Client: What surface does this minibinder cover on its target, a thioesterase domain-containing protein from Chloroflexota?

Consultant: It lies across several strands bearing polar and hydrophobic side chains, and an adjoining arginine-rich loop.

Client: Here is the target: MPAAGKGVPDNVAELKQKEVGEPIAGFLRMELAELSPGYARVTMKVSAEHLNFNGMVFGGIIMCLADQAFAYGINSLVTPSIATQFNIHLIAGAAVGDLLTAECRVVRSGRRIGVSEMTVTDQDGKLIAKATGTTITTA

And the starting binder: SDEEARFFLKLLQELFASPKAEEWAREKGGVSPDEARAAVEAFAADPDDFTAEDLEELLDFLGFADEEDFLDFLRQ

In silico complex, binder last:
Amino acid sequence: MPAAGKGVPDNVAELKQKEVGEPIAGFLRMELAELSPGYARVTMKVSAEHLNFNGMVFGGIIMCLADQAFAYGINSLVTPSIATQFNIHLIAGAAVGDLLTAECRVVRSGRRIGVSEMTVTDQDGKLIAKATGTTITTA
Amino acid sequence: SDEEARFFLKLLQELFASPKAEEWAREKGGVSPDEARAAVEAFAADPDDFTAEDLEELLDFLGFADEEDFLDFLRQ
């Protein structure tokens, strides 16, 4: 796991407080499994409400899960961070009962510009999606 | 100066709105043109808040060593 540099403050404690009762997490049943400076891991158990008309997890839901990890990851280092770009490659589908895990690792955290990488895997480690995101911090 | 930085920000906006953005992508790599344009436009949305320090960071993100490198790129 990446660690914050020595003497660099982080926002982990504040974010953990804000995570309690977060509406989007409750709506989609996402759980923040791990949060540390520049890293977040979010899980979601696939249920019928997540499926598209073909019985597969709706691609937008996978995007939401990756985006959740992205938001916590970058905001743990620099806040408020506003996403300016999010790109995702949907590699494989998922089914009801699968446990999806999104991870975010911040790869650049300048004063104003952040870049992060995210993966979504299932319970067996199968790669479901891969994403990148760019953020701008308000001055 | 911050005023000079805002002038450079306008030049960056023009670069990524033009066909020269494809030339930039070929030479600099690392960051996609869509990513580059989004970052530039995010700063341009509040130009009065844009500083010389911000310009330095933005140019680095875009693969330019400094303002001179950027200007040389525009002239070619």

Consultant: The binder's third helix meets the target's T84, Q85, T134 and I136, while its fourth meets R108 and the stretch from G110 to I113. All the structures and effects we discuss are computed predictions, not measurements.

Client: Does A42M/E53L in the binder do anything to binding?

Consultant: Not really, it's predicted to be neutral. Methionine keeps alanine's contact with the target's I136 and adds T84, while leucine gives up the salt bridge to R111. The effects may cancel, or both may be small.

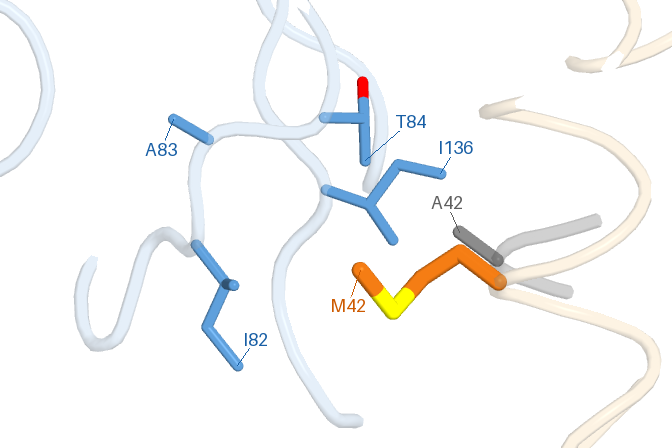
A42M near the target's T84 and I136, with the old side chain gray, the new one orange and target residues blue. Here and below, any dashes link polar atoms that lie close in one sampled model; the text counts only contacts that most of the models share.

Client: Does the A39V variant bind less well than the starting design?

Consultant: No, it's predicted to bind better, and becomes the best design so far. Alanine only grazes the target's I136, whereas valine rests against I113, probably filling hydrophobic space beneath the third helix. The binder's E35 also trades its hydrogen bond to T134 for bonds to N87 and T132 and, through its backbone, Q85.

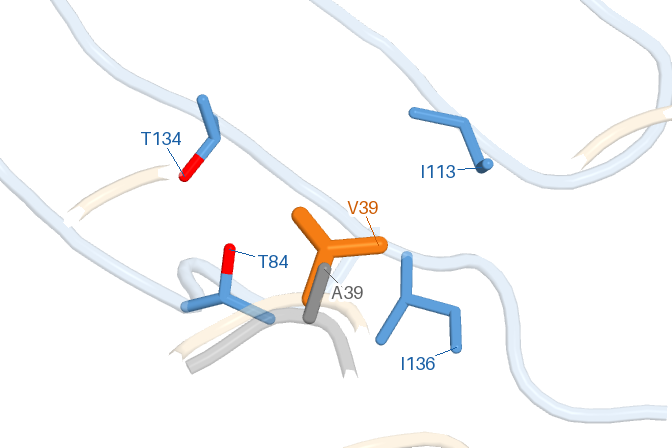
A39V among the target's T84, I113, T134 and I136.

Client: With V39 carried forward, will E35Q/D46Q let the binder engage more strongly?

Consultant: No, about as strongly in the model. Q35 hydrogen-bonds to the target's T134 in place of glutamate's bonds to Q85, N87 and T132, so the charge appears dispensable. Loop position 46 has no lasting target contact either way.

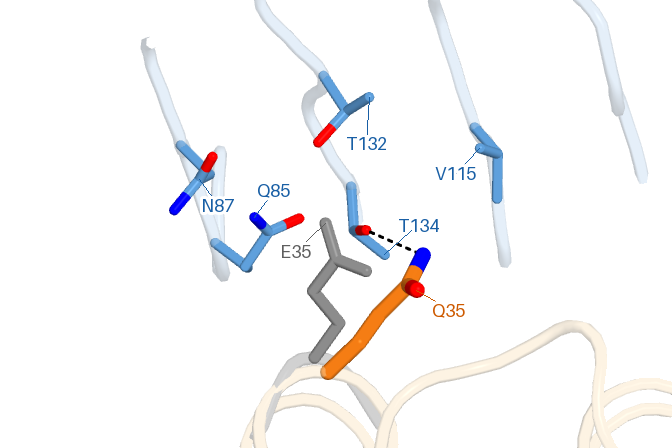
E35Q beside the target's Q85, N87, T132 and T134.

Client: How would D34E/F43M/D54N change engagement?

Consultant: It weakens predicted engagement greatly, leaving no reliable placement for the binder. D34 only brushes the target's Q85, but F43 lies against R112, I113 and I136, and D54 forms salt bridges with R111 and R112. Losing the ring or the charge could be costly, though this variant can't separate them.

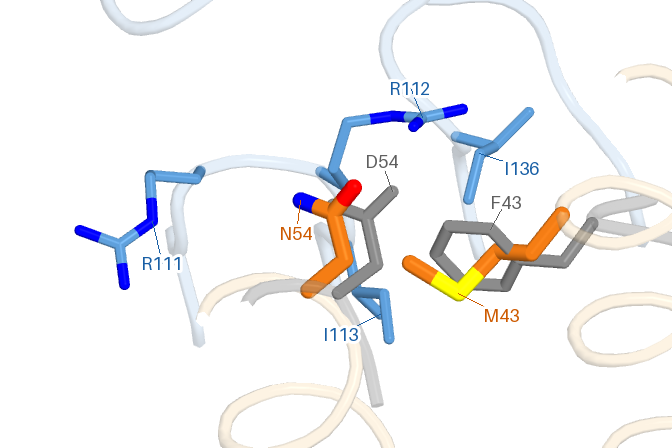
F43M and D54N with the target's R111, R112, I113 and I136.

Client: Does D49S affect binding at all?

Consultant: Not appreciably, by prediction. This loop aspartate just skims the target's R112, and serine skims R112 and A139, so there seems little to lose.

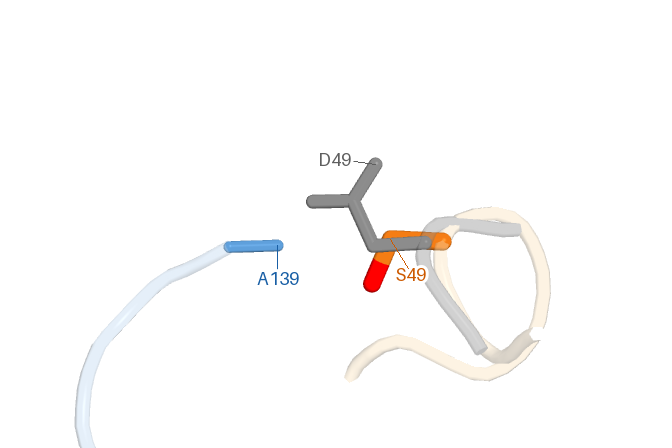
D49S near the target's A139.

Client: Does K28Y/A36G bind less well than the best design so far?

Consultant: Yes, it's predicted to bind less well. Neither position, in the second and third helices respectively, keeps steady contact with the target before or after. Yet the binder settles differently, and its E35 loses the hydrogen bonds to N87 and T132. Glycine might loosen the helix, or tyrosine might disturb the fold.

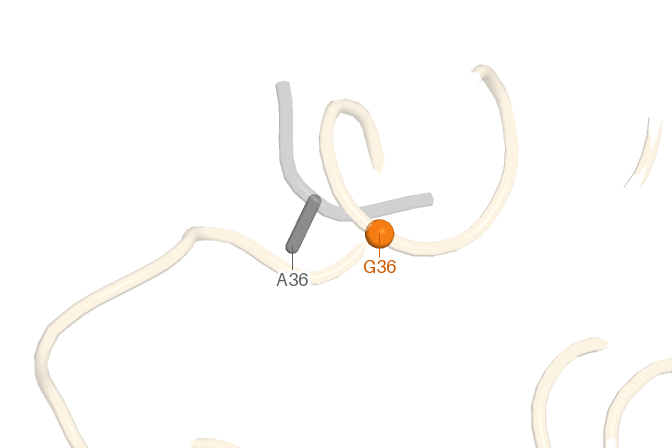
A36G, with no target residue close enough to draw.

Client: Will A17N let the binder hold the target more strongly?

Consultant: No, the expected strength is about the same. Both alanine and asparagine at this first-helix position stay clear of the target.

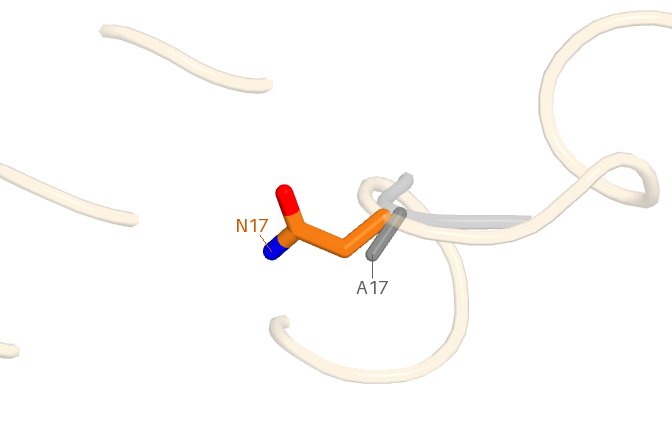
A17N, with no target residue within drawing range.

Client: What would D54E do to engagement?

Consultant: It sharply weakens it in the prediction, and no dependable binding arrangement emerges. Aspartate on the fourth helix pairs with the target's R111 and R112. Glutamate has the same charge but is one carbon longer, which suggests that reach and geometry matter here.

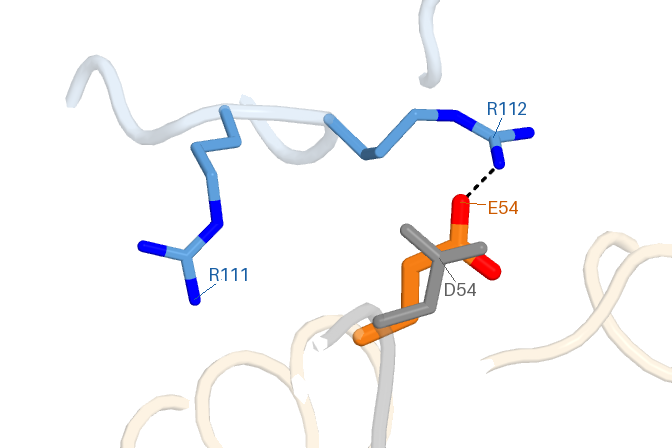
D54E beside the target's R111 and R112.

Client: Does F43L/E57D make any difference to binding?

Consultant: Not really, it's computed to be neutral. Leucine keeps phenylalanine's contacts with the target's R112 and I113 but loses I136. Aspartate preserves E57's hydrogen bonds to the backbone of R111, R112 and I113, and adds a salt bridge to R108. That may offset the losses, which include the binder's E53 bridge to R111 and E35 bonds to N87 and T132.

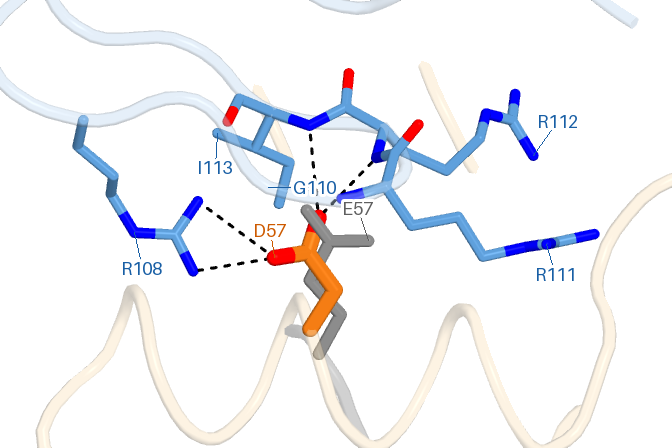
E57D with the target's R108 and G110 through I113.

Client: Is D34P/E35Q/F61Y a weaker binder than the best design so far?

Consultant: Yes, it's predicted to be weaker. P34 brushes the target's Q85 as aspartate does, and Y61 keeps phenylalanine's contacts with R108 and I113. Q35 touches Q85 without glutamate's hydrogen bonds, and the binder's A38 leaves T84. Since E35Q is tolerated alongside D46Q, proline or tyrosine may be responsible, but neither is isolated.

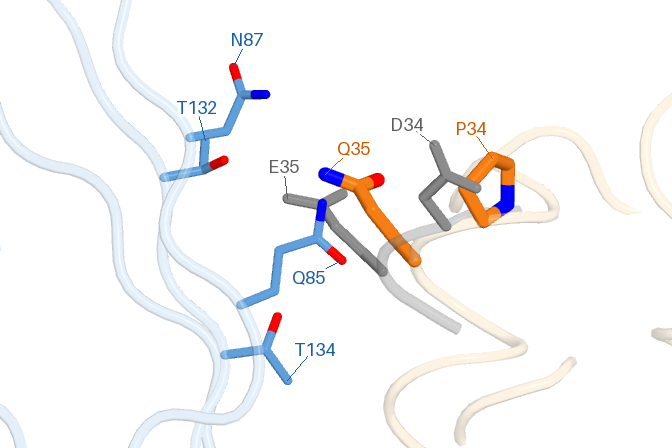
E35Q and D34P near the target's Q85, N87, T132 and T134.

Client: Will E35L make the binder engage more strongly?

Consultant: No, far less strongly by prediction, with no trustworthy docked structure. Glutamate faces the target's polar Q85, N87 and T132. Glutamine can also hydrogen-bond with this patch, but leucine's side chain cannot, so polarity appears to be what counts.

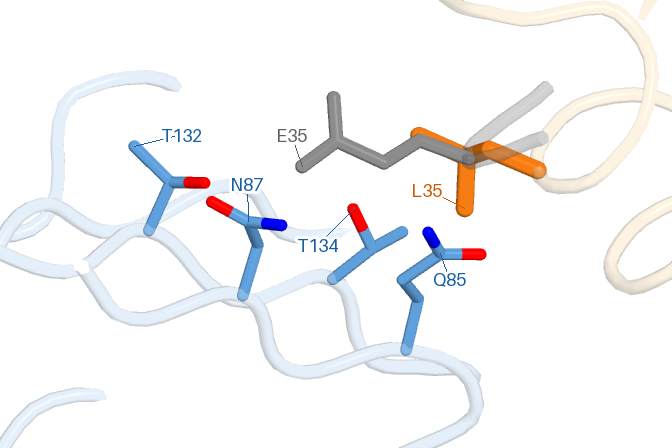
E35L facing the target's Q85, N87, T132 and T134.

Client: How would F61M alter engagement?

Consultant: It weakens the modelled engagement. Methionine on the fourth helix still meets the target's R108 and I113, but a flexible chain probably covers them less well than a flat ring. Elsewhere, the binder's D49 gains a salt bridge to R112 and its E35 loses the bond to N87.

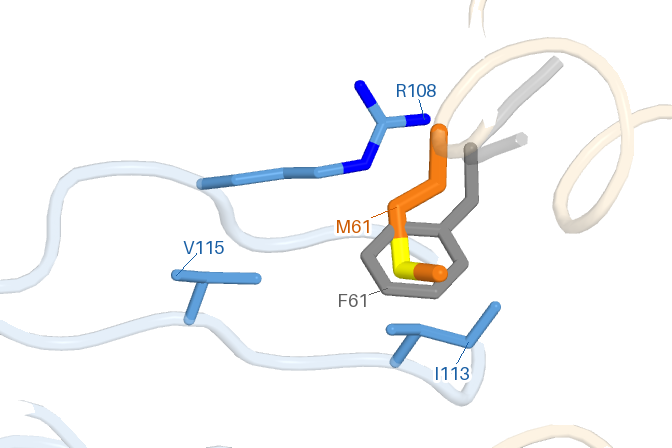
F61M against the target's R108, I113 and V115.

Client: Does D49E/E57L/D60G do anything to binding?

Consultant: Yes, predicted binding is much weaker, and the binder's position becomes uncertain. Leucine can't reproduce E57's hydrogen bonds to the target's loop backbone, and glycine removes D60's salt bridge to R108. Either looks more consequential than lengthening the peripheral D49, though their shares are unknown.

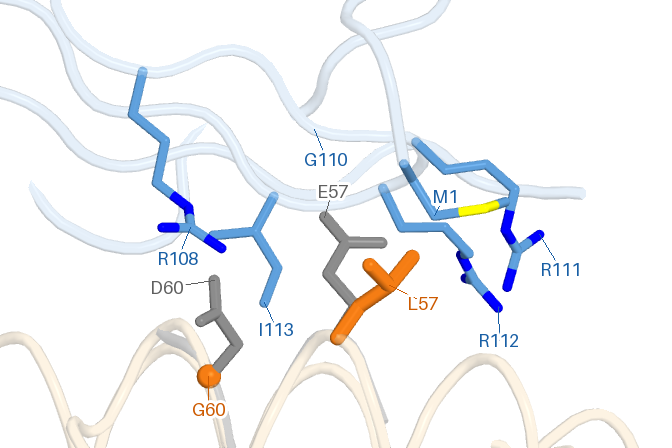
E57L and D60G laid onto the earlier design's pose, near the target's R108 and G110 through I113.

Client: Does A38V/E57Q bind less well than the best design so far?

Consultant: Yes, far less well in the model, which finds no convincing fit. A38 sits against the target's T84, where valine may be too bulky. Glutamine removes E57's charge, and its amide is a poorer partner for a run of backbone NH groups. Either mutation could account for the loss.

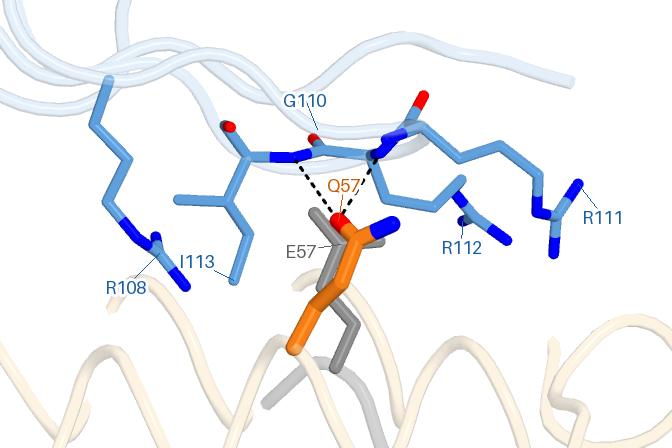
E57Q beside the target's R108 and G110 through I113.

Client: Will D54P give stronger engagement?

Consultant: No, it's predicted to be weaker. Proline still touches the target's R112, but the salt bridges to R111 and R112 disappear, and it may strain the helix. The binder's D49 picks up R112, apparently without making up the difference. The loss is milder than with glutamate, so charge alone doesn't explain this position.

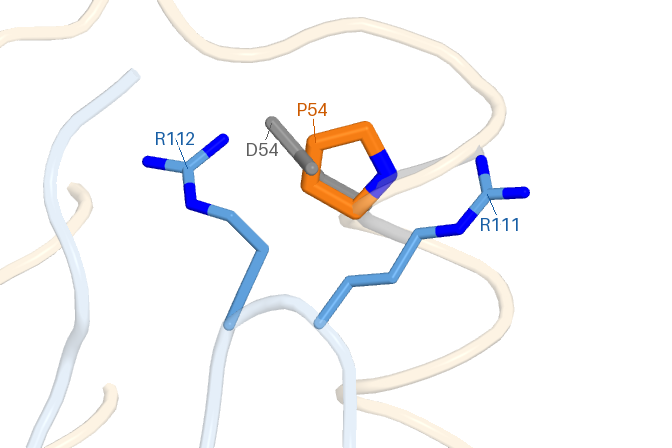
D54P next to the target's R111 and R112.

Client: How would A42G change the binder's engagement?

Consultant: It leaves predicted engagement about unchanged. Alanine rests on the target's I136, while glycine only grazes it and T84. The binder's V39 now reaches I136, perhaps covering for the missing methyl group.

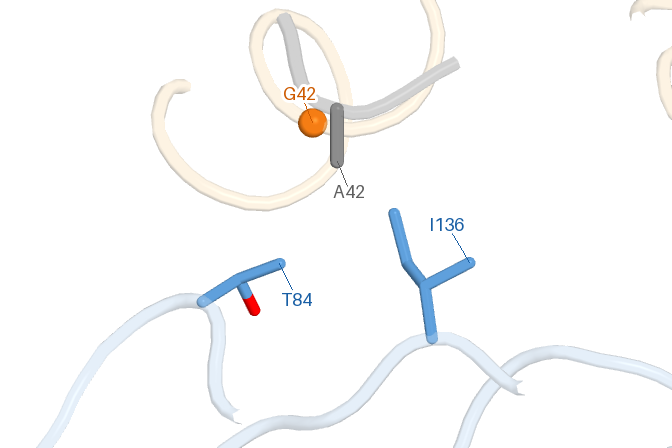
A42G near the target's T84 and I136.

Client: Does F61K have any effect on binding?

Consultant: Yes, it's predicted to weaken it severely, with no well-defined complex. Lysine replaces the ring lying against the target's I113 and R108 with a positive charge. That probably both sacrifices hydrophobic contact and repels the arginine, which would explain why it fares worse than methionine.

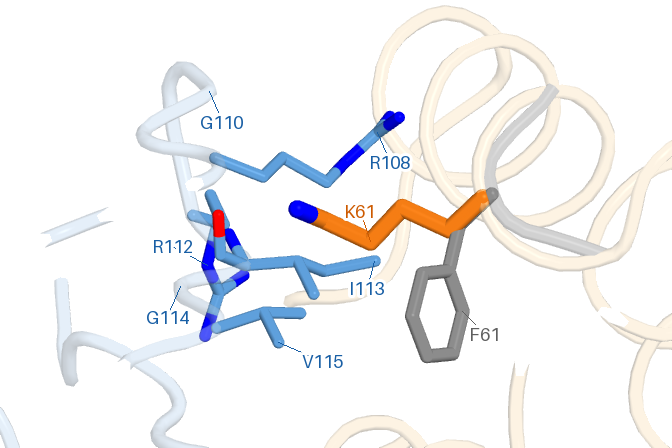
F61K laid onto the earlier design's pose, near the target's R108, I113 and V115.

Client: Does E35Q/A38G/A42G bind less well than the best design so far?

Consultant: No, it's predicted to bind better and takes over as the best design so far. Q35 stays against the target's Q85 and hydrogen-bonds to T134 instead of N87 and T132. The glycines make only light contact where the alanines rest on T84 and I136, and the binder's V39 gains I136. Smaller residues may let the third helix seat better. A38G is never tried alone, so the credit belongs to the combination.

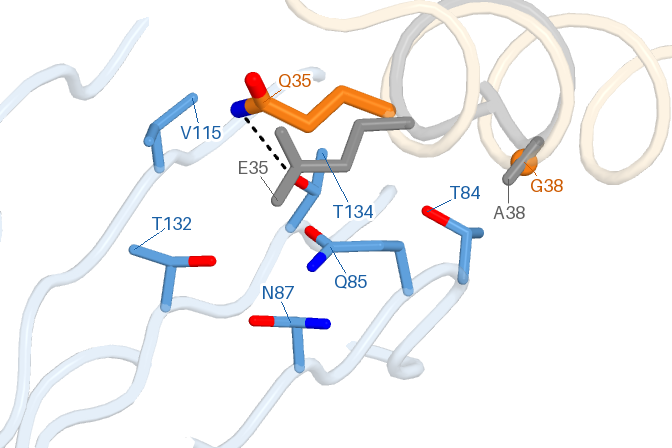
E35Q and A38G near the target's T84, Q85, N87, T132 and T134.

Client: Carrying those forward, will L12A/D46Q let the binder engage more strongly?

Consultant: Yes, more strongly in the prediction, so both are kept. Neither the first-helix position 12 nor the loop position 46 holds a contact with the target, before or after. The binder's Q35 now leans on T134 without the hydrogen bond, and its V39 loses I136. These contacts don't explain the gain, which may be indirect.

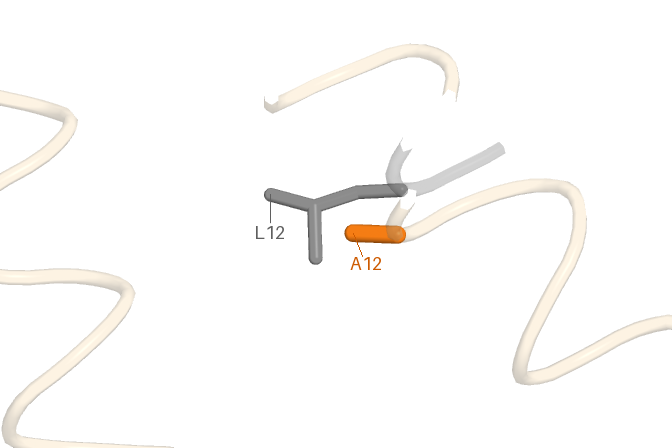
L12A, with no target residue near enough to show.

Client: Which design is best overall?

Consultant: That one, combining L12A, E35Q, A38G, A39V, A42G and D46Q. It's predicted to bind far better than the starting design, with a confidently modelled interface. Its sequence is: SDEEARFFLKLAQELFASPKAEEWAREKGGVSPDQARGVVEGFAAQPDDFTAEDLEELLDFLGFADEEDFLDFLRQ

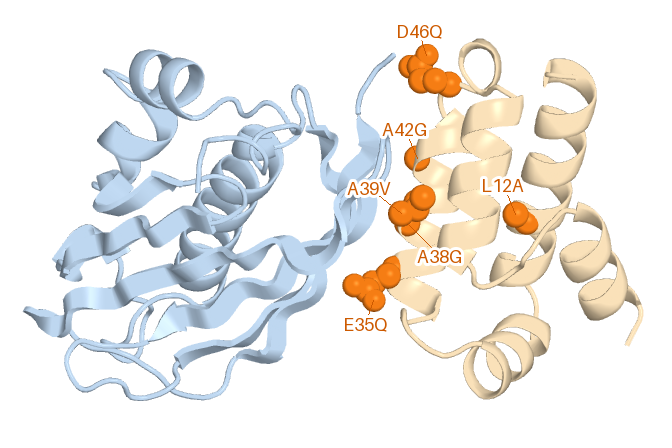
The final complex, with the target pale blue, the binder pale orange and side chains that differ from the start as orange spheres.

Client: So what does this target want from a binder?

Consultant: The predictions favor acidic residues facing its arginine-rich loop: specifically aspartate at binder position 54 for R111 and R112, and a carboxylate at 57 for the loop backbone. D60 and E53 add salt bridges, though E53's appears expendable.

Around the target's I113, they favor hydrophobic side chains: valine at 39, phenylalanine at 61, and phenylalanine or possibly leucine at 43. Along the strands, they favor glutamine or glutamate at 35, with glycines at 38 and 42 doing well alongside Q35.

They argue against leucine at 35, glutamate or proline at 54, and methionine or especially lysine at 61. Removing the charge at 57 also looks risky, although that evidence comes only from combined mutations.